# Designing a Nanobody Against an Acyl Carrier Protein

## The starting design and how it sat

The target was an acyl carrier protein from Chloroflexota. Proteins of this family carry growing acyl chains between the enzymes of fatty-acid synthesis.

Target sequence: MNGASILETTDTQITDKVRDVLAATFNVDASEVSPELEFGDLPQWDSMGHMDVMMALEESFGFEINAETISDLTSIALIVEHVNRKK

The binder was a nanobody, a single antibody domain that usually grips its target through three loops, CDR1, CDR2 and CDR3. Residues in both chains are numbered sequentially.

Starting binder sequence: EVQLVESGGGLVQPGGSLRLSCAASGFDEVVEFRAWFRQAPGKEREFVAESHESGREKYGASVVGRFTMSRDDSKNTVYLQMNSLRAEDTAVYYCAAVDEEDEHHFSIYWGQGTLVTVSS

Predicted complex (target, then binder):
Amino acid sequence: MNGASILETTDTQITDKVRDVLAATFNVDASEVSPELEFGDLPQWDSMGHMDVMMALEESFGFEINAETISDLTSIALIVEHVNRKK
Amino acid sequence: EVQLVESGGGLVQPGGSLRLSCAASGFDEVVEFRAWFRQAPGKEREFVAESHESGREKYGASVVGRFTMSRDDSKNTVYLQMNSLRAEDTAVYYCAAVDEEDEHHFSIYWGQGTLVTVSS
């Protein structure tokens, strides 16, 4: 039986949610947002796009936009790690 | 050396207005992305406003409709017009500039902050 559970919190599921947030923010298909994506890998992820990402992540995951998060969260892997730390 | 210098903070009564300025110097080019943040005592730094030279502006939910950001690119200066001030707006206000060094690297610069106190 494949049960959907609110306790299902694997890195893959968080990674997929982060990828979806970025894809929506950049207005691209999720297939263009690889789990290894970093700042600058897409033309949409520039300094302006980065602030769009941070605001969307704040909305989706509730973490703060501040000097540390803006500077540190420059890849999907780092974003996922940060989301995991906030739990 | 890159510097951001905020000014215009002070003591104001609830319902009052203040205008903050942030002058940028030491950048090789006009800084395209400018923002304001604030930090109230005992709280984390909060996003207030951003302006990009393309004309894009965004505001934090707690200040939208009351604060307006503007730019003077000839002076590499941004302003924050704060109206209808409330006690909850009491904070140190910081400006920020995002300088994109190349396609994969950026630097964020912060000013030293200017204190705004809203108190009767």

Both the structures and the verdicts on binding, whether better, worse or unchanged, were computed; nothing was measured in a laboratory.

The modelled site on the target mixed greasy side chains (F39, M48, M51, M55, A67, I70) with acidic ones (D46, D52, E58, E64). In CDR1, the binder's F33 lay against the target's M48 and M51. In CDR2, H52 and R56 covered M48, and both R56 and K58 formed salt bridges with D52. E50, also in CDR2, sat near D52 with the same negative charge. In CDR3, V98 and E100 met S47, while F106 reached F39, H50, I70 and T74, and I108 rested on I70. Framework residues F37, F47 and W110 added contacts with M51, M55 and A67.

Each candidate below was built from the baseline, meaning the best design so far, and replaced it only if it was judged better.

## H104W/F106L

Both mutations fell in CDR3. H104 contacted the target's G40, and F106 filled a largely greasy area formed by F39, H50, I70 and T74. The candidate exchanged H104 for a bulky aromatic and F106 for a smaller, non-aromatic side chain.

It scored below the baseline, which was kept. The model gave no reliable placement for either new side chain, so the contacts could not explain the loss or divide it between the two mutations.

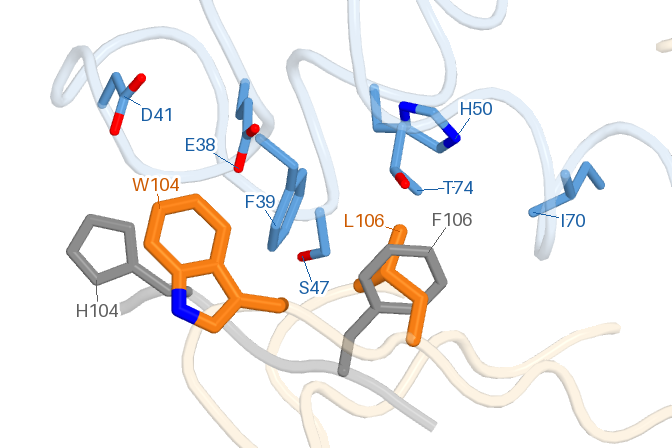
Close-up of H104W and F106L, with the old side chains in gray, the new ones in orange and target residues including F39, H50 and I70 in blue. Only one of the repeated predictions is pictured each time, with dashes for its possible hydrogen bonds; a bond that most other predictions lack is treated as absent in the text.

## F33L

F33, in CDR1, lay across the target's M48 and M51. This candidate replaced its aromatic ring with the smaller, still greasy leucine.

It was predicted to bind more tightly than the baseline, and L33 was carried forward. L33 touched S47 and M48. Around it, E50 now contacted M48, F106 reached S71, and R56 exchanged its salt bridge with D52 for one with D46. A plausible reason is that leucine kept the greasy contact while taking up less room.

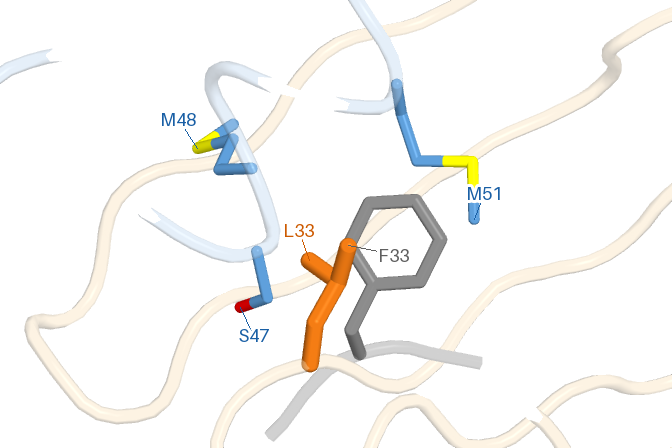
Close-up of F33L beside the target's S47, M48 and M51.

## F106I

F106, in CDR3, now touched the target's F39, H50, I70, S71 and T74. The mutation replaced the flat ring with a compact, branched, equally water-shy side chain.

The candidate scored level with the baseline, which stayed in place. I106 kept F39 and H50 and gained S47, but gave up I70, S71 and T74. Elsewhere, F37 and V98 gained contact with M51 and I108 with A67, while H104 lost G40 and W110 lost I70. These gains and losses may simply have offset each other.

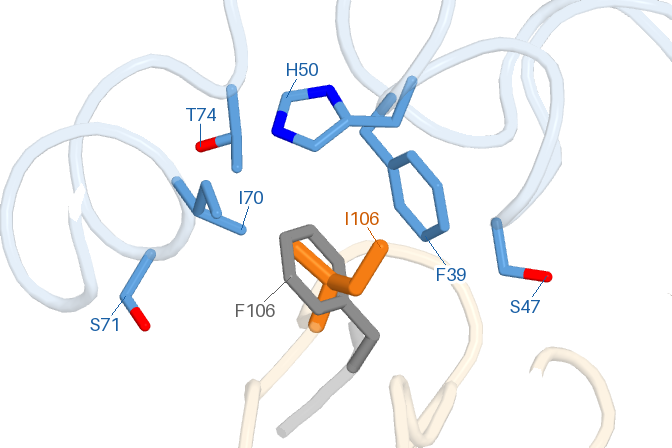
Close-up of F106I near the target's F39, S47, H50, I70, S71 and T74.

## E103F/F106H

E103, in CDR3, only grazed the target's F39 and G40, whereas its neighbor F106 was well buried against F39, H50, I70, S71 and T74. This candidate put an aromatic at 103 and a more polar ring at 106.

A large predicted loss followed, and the baseline was unchanged. Neither new side chain could be placed with confidence. Histidine's polarity may have suited the greasy surroundings of 106 poorly, but E103F could equally have contributed.

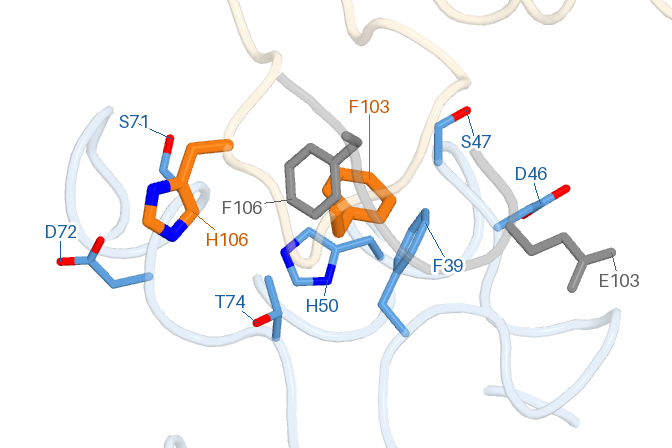
Close-up of E103F and F106H laid onto the earlier design's pose, near target residues including F39, H50 and T74.

## F106Y

This single mutation returned to F106 and its contacts with the target's F39, H50, I70, S71 and T74. Tyrosine keeps the aromatic ring and adds one hydroxyl group.

The candidate scored far below the baseline, which was retained. The model offered no trustworthy position for Y106. Because nothing else had changed, the loss belonged to this mutation, and the likeliest reason is that the added polar group was poorly accommodated.

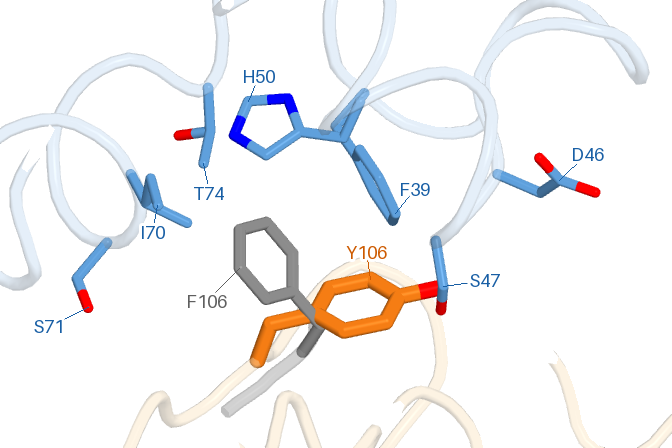
Close-up of F106Y near target residues including F39, H50, I70 and T74.

## E50N/V98L

E50, in CDR2, touched the target's M48 but sat close to D52, another negative charge. V98, in CDR3, rested on S47. The candidate made position 50 neutral and lengthened the greasy side chain at 98.

It was predicted to bind more tightly, and both mutations entered the baseline. N50 kept M48 without the like-charge clash, and L98 held S47 while also reaching M51. E44, in the framework, lost its contact with E64. Relief of repulsion and extra greasy contact both fit the gain, but their shares were not separated.

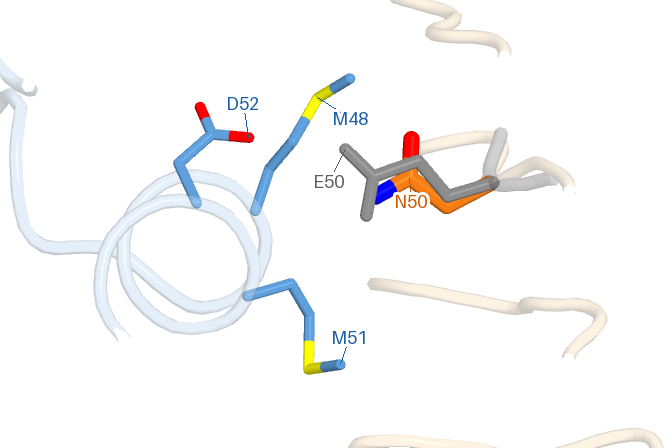
Close-up of E50N near the target's M48, M51 and D52.

## H52Q/H104T

H52, in CDR2, covered the target's M48. H104, in CDR3, touched G40 and hydrogen-bonded to D41. The candidate replaced both histidines, one with a flexible amide and the other with a small hydroxyl-bearing side chain.

This was predicted to weaken binding severely, so the baseline stood. Neither replacement had a dependable modelled position. Both lacked histidine's ring, which may have mattered, though the pair does not show at which site.

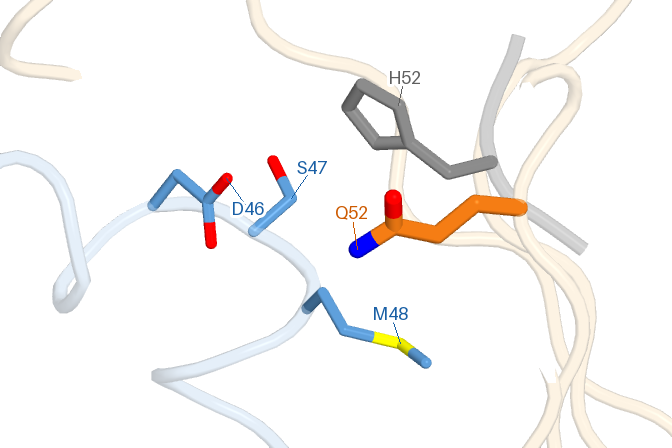
Close-up of H52Q near the target's D46, S47 and M48.

## E32D

E32, in CDR1, made only slight contact with the target's S47. Aspartate carries the same charge on a side chain one carbon shorter.

The candidate was predicted to bind about as well as the baseline, which was not replaced. D32 still just brushed S47, and E44 regained its contact with E64. With the charge kept and so little contact at stake, a neutral result was unsurprising.

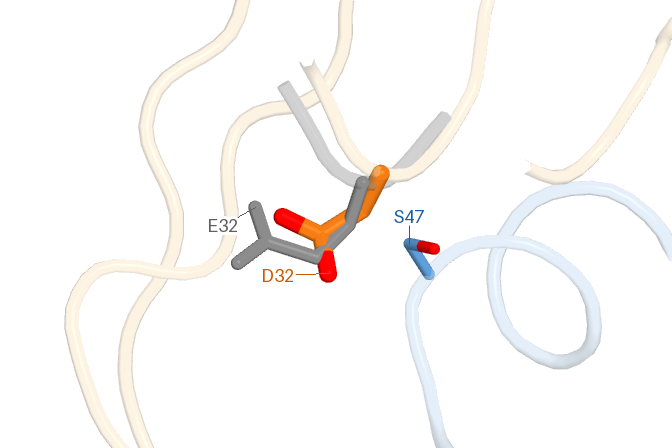
Close-up of E32D near the target's S47.

## R56K/E100S

R56, in CDR2, formed a salt bridge with the target's D46 and lay on M48. E100, in CDR3, contacted S47 and hydrogen-bonded to it, including to its backbone, despite sitting near the like-charged D46. The candidate kept a positive charge at 56 and put a small, neutral side chain at 100.

The predicted loss was large, and the baseline held. K56 still covered M48 but no longer bridged to D46. S100 barely reached S47 and made none of E100's hydrogen bonds. E32 gained a hydrogen bond to S47, while N50 lost M48. The missing polar contacts probably mattered, though the two mutations cannot be ranked.

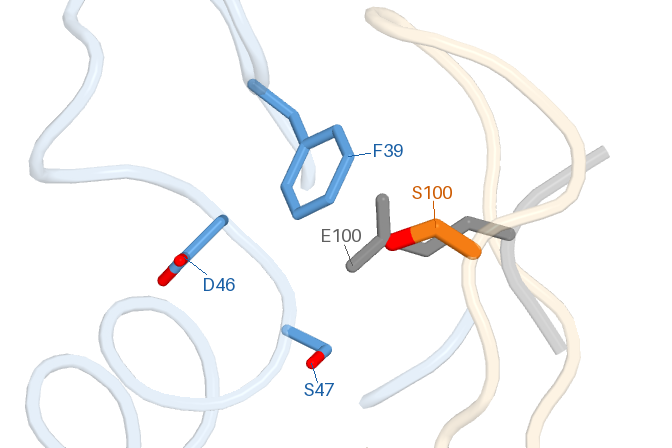
Close-up of E100S near the target's F39, D46 and S47.

## L33H/E100F

L33, in CDR1, now lay against the target's S47, M48 and M51, while E100 kept its hydrogen bonds to S47. The candidate placed a more polar ring at 33 and a greasy one at 100.

It scored far below the baseline, which remained. No confident placement emerged for either residue. Each swap ran against its surroundings, polar for greasy at 33 and greasy for hydrogen-bonding at 100, so either or both may have been at fault.

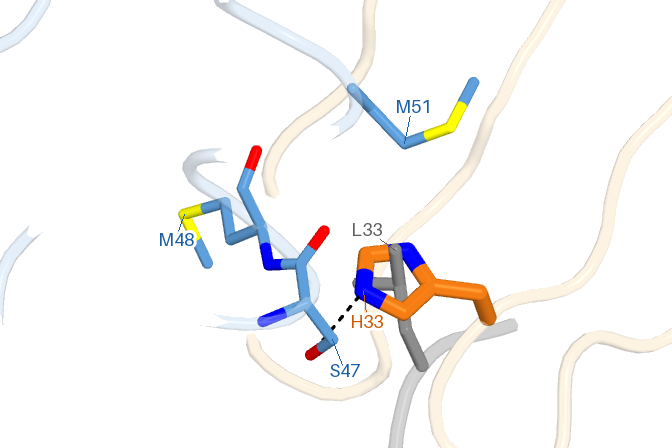
Close-up of L33H near the target's S47, M48 and M51.

## L98R/E103W

L98, in CDR3, touched the target's S47 and M51, and E103 only skimmed F39 and G40. The candidate introduced a long, charged side chain at 98 and a large aromatic at 103.

Binding was predicted to be much weaker, and the baseline did not change. The model could not settle either side chain. A charge at 98 would probably sit badly beside M51, but E103W may have shared in the loss.

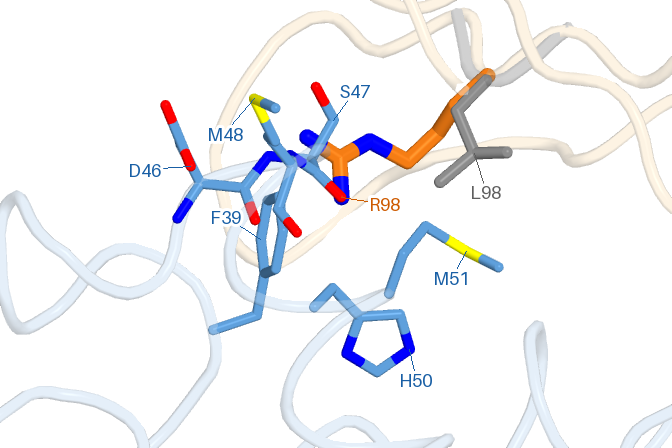
Close-up of L98R laid onto the earlier design's pose, near target residues including S47, M48 and M51.

## F106I/I108A

F106 again covered the target's F39, H50, I70 and T74, and I108, also in CDR3, rested on I70. The candidate combined the earlier isoleucine at 106 with a trim to alanine at 108.

It scored above the baseline, and both mutations were carried forward. I106 touched F39, S47 and H50, while A108 met A67 and I70. H52 gained a hydrogen bond to S47, L98 exchanged S47 for I70, and E100 reached F39. N50 lost M48, and E44 no longer sat close to E64. Smaller side chains may have let the loop settle more closely. F106I alone had been neutral in an earlier baseline, so I108A, the pairing or the altered background could account for the gain.

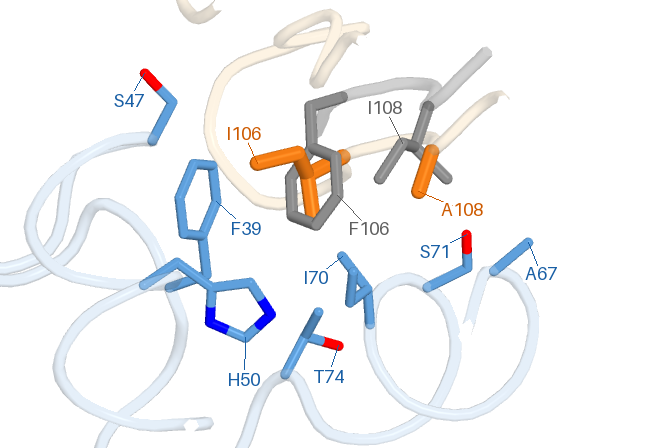
Close-up of F106I and I108A near target residues including F39, S47, H50, A67 and I70.

## S54D

S54, in CDR2, had no steady contact with the target. Aspartate added a negative charge there.

The candidate was predicted to match the baseline, which was kept. D54 found no lasting partner either, consistent with a position too remote to matter much.

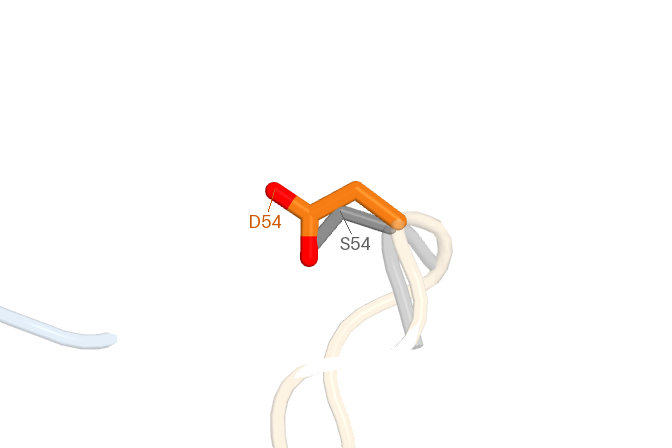
Close-up of S54D, with no target residue close enough to be drawn.

## R56I/E57T

R56 bridged to the target's D46 and covered M48, and its CDR2 neighbor E57 lightly touched M48. The candidate removed both charges.

A predicted loss followed, and the baseline survived. I56 kept M48 but could not form the salt bridge. T57 had no steady contact, K58 gained M48, and H52 lost its hydrogen bond to S47. Losing the charge pairing with D46 is the likeliest reason, though E57T was not tested separately.

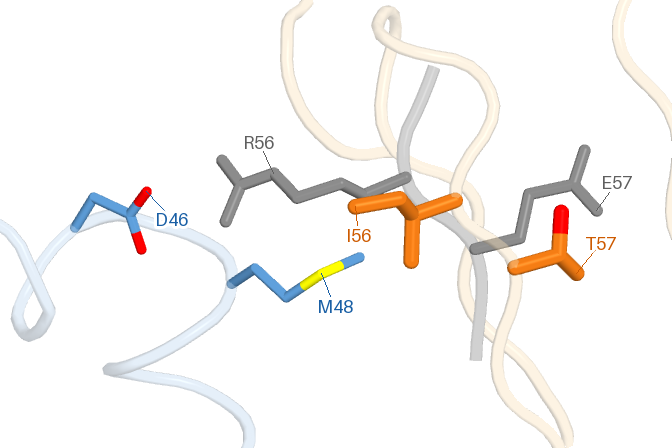
Close-up of R56I and E57T near the target's D46 and M48.

## A35Y/H104Y

A35, in CDR1, just touched the target's M51. H104 hydrogen-bonded to the backbone of F39. The candidate placed a tyrosine at each position.

It was predicted to bind far more weakly, leaving the baseline as it was. Neither tyrosine could be positioned reliably. Replacing tiny alanine with a large ring may have caused crowding, but H104Y was changed too.

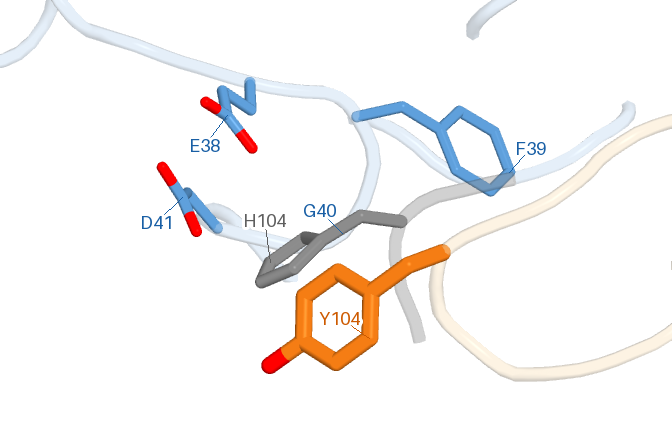
Close-up of H104Y near the target's E38, F39, G40 and D41.

## H52N/H105G

H52 hydrogen-bonded to the target's S47 and lay on M48, while H105, in CDR3, only grazed F39. The candidate shortened the first side chain and removed the second.

It scored below the baseline, which was retained. N52 held M48 without the bond to S47, and E100 also lost one of its hydrogen bonds to S47. G105 still grazed F39. Weaker polar contact with S47 fits the loss, although H105G may have played a part.

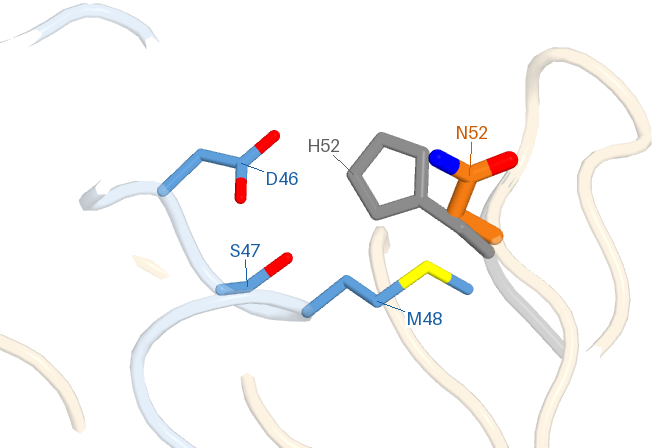
Close-up of H52N near the target's D46, S47 and M48.

## R56W

This mutation stood alone. It replaced R56, with its salt bridge to the target's D46 and its contact with M48, by a large, uncharged aromatic.

The predicted loss was large, and the baseline stayed. W56 still covered M48, but the salt bridge was gone, as was H52's hydrogen bond to S47. Greasy contact evidently did not make up for the lost charge in the model.

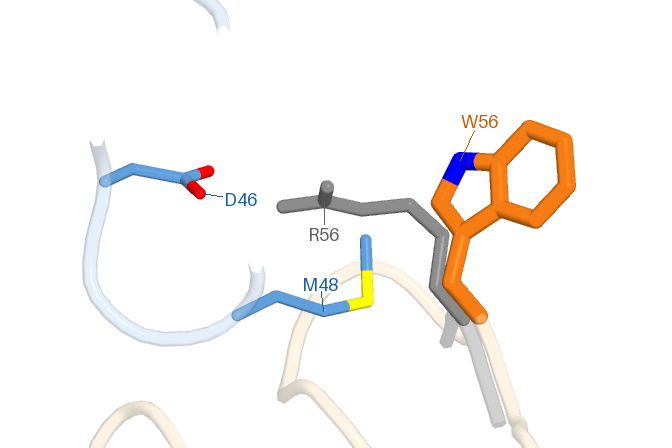
Close-up of R56W near the target's D46 and M48.

## H52F/I106T

H52 had its hydrogen bond to the target's S47 and its contact with M48, and I106 touched F39, S47 and H50. The candidate made 52 purely greasy and 106 smaller and more polar.

It fell far below the baseline, which was unchanged. Neither new residue had a believable placement. Phenylalanine cannot replace histidine's hydrogen bond, and threonine is less greasy than isoleucine, so both may have hurt.

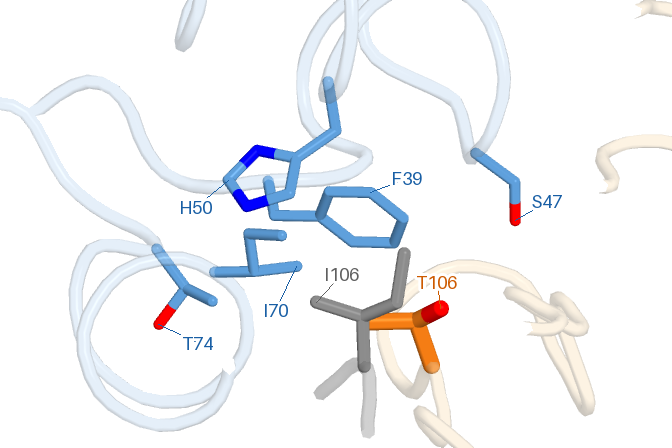
Close-up of I106T near the target's F39, S47, H50, I70 and T74.

## L98I/H105R

L98 touched the target's M51 and I70, and H105 grazed F39. The candidate moved the branch point at 98 and added a positive charge at 105.

Binding was predicted to be weaker, and the baseline remained. I98 kept M51 but lost I70, and R105 still only grazed F39. E32 gained a hydrogen bond to S47 and H104 a contact with E38. Against that, H52 and E100 each lost a hydrogen bond to S47, and E100 no longer rested on it. The reduced contact fits the result without showing which mutation caused it.

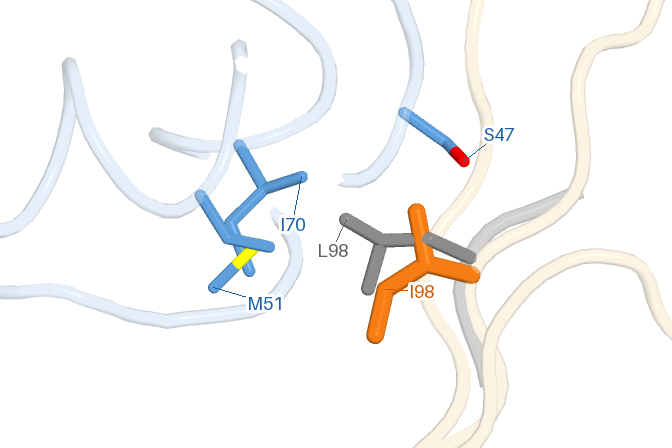
Close-up of L98I near the target's S47, M51 and I70.

## The final design

The overall best was the baseline set by F106I/I108A. It carried F33L, E50N, V98L, F106I and I108A, and was predicted to bind far more tightly than the starting design. Confidence in its modelled interface was moderate.

Final binder sequence: EVQLVESGGGLVQPGGSLRLSCAASGFDEVVELRAWFRQAPGKEREFVANSHESGREKYGASVVGRFTMSRDDSKNTVYLQMNSLRAEDTAVYYCAALDEEDEHHISAYWGQGTLVTVSS

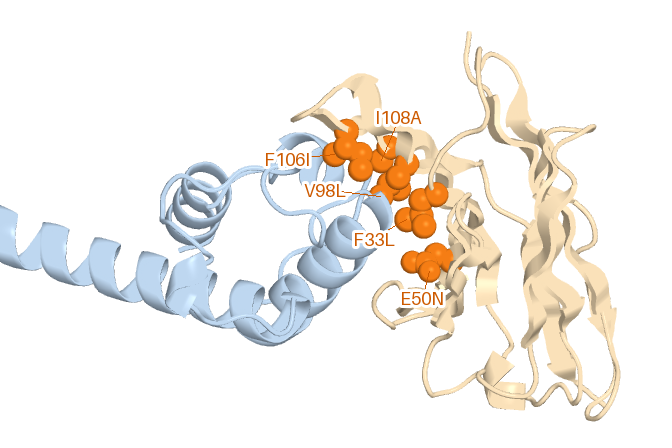
The whole final complex, with the target in pale blue, the binder in pale orange and the side chains that differ from the start as orange spheres.

## What this target wants from a binder

The predictions favor a greasy core of modest size, ringed by a few well-placed polar contacts. At 33, leucine against S47, M48 and M51 was favored over phenylalanine, a result isolated by a single mutation. At 98, leucine reaching M51 and I70 looked best, with valine, isoleucine and arginine all appearing only in less favored designs, though always alongside another change.

Position 106 needs a greasy side chain without added polarity. Phenylalanine and isoleucine scored alike when compared directly, and tyrosine alone was strongly disfavored. Alanine at 108, against A67 and I70, was favored together with I106.

Among the polar positions, R56 has the firmest support. Every replacement lost the salt bridge to D46 and scored lower, including tryptophan on its own; lysine was tested only beside E100S. H52 and E100 appear to serve S47 through hydrogen bonds, and H104 was never replaced without a loss, but all three were changed only in pairs. Asparagine at 50 avoids placing a negative charge near D52, though its own benefit was not isolated.

What to avoid, then, is polarity at 106, loss of arginine at 56 and, more tentatively, charge at 98 or bulk at 35 and 103. Positions 32 and 54 tolerated the conservative or distant changes tried there, and offer little leverage. F37, F47, K58 and W110 also contact the target, but they were never varied, so their importance remains an open matter.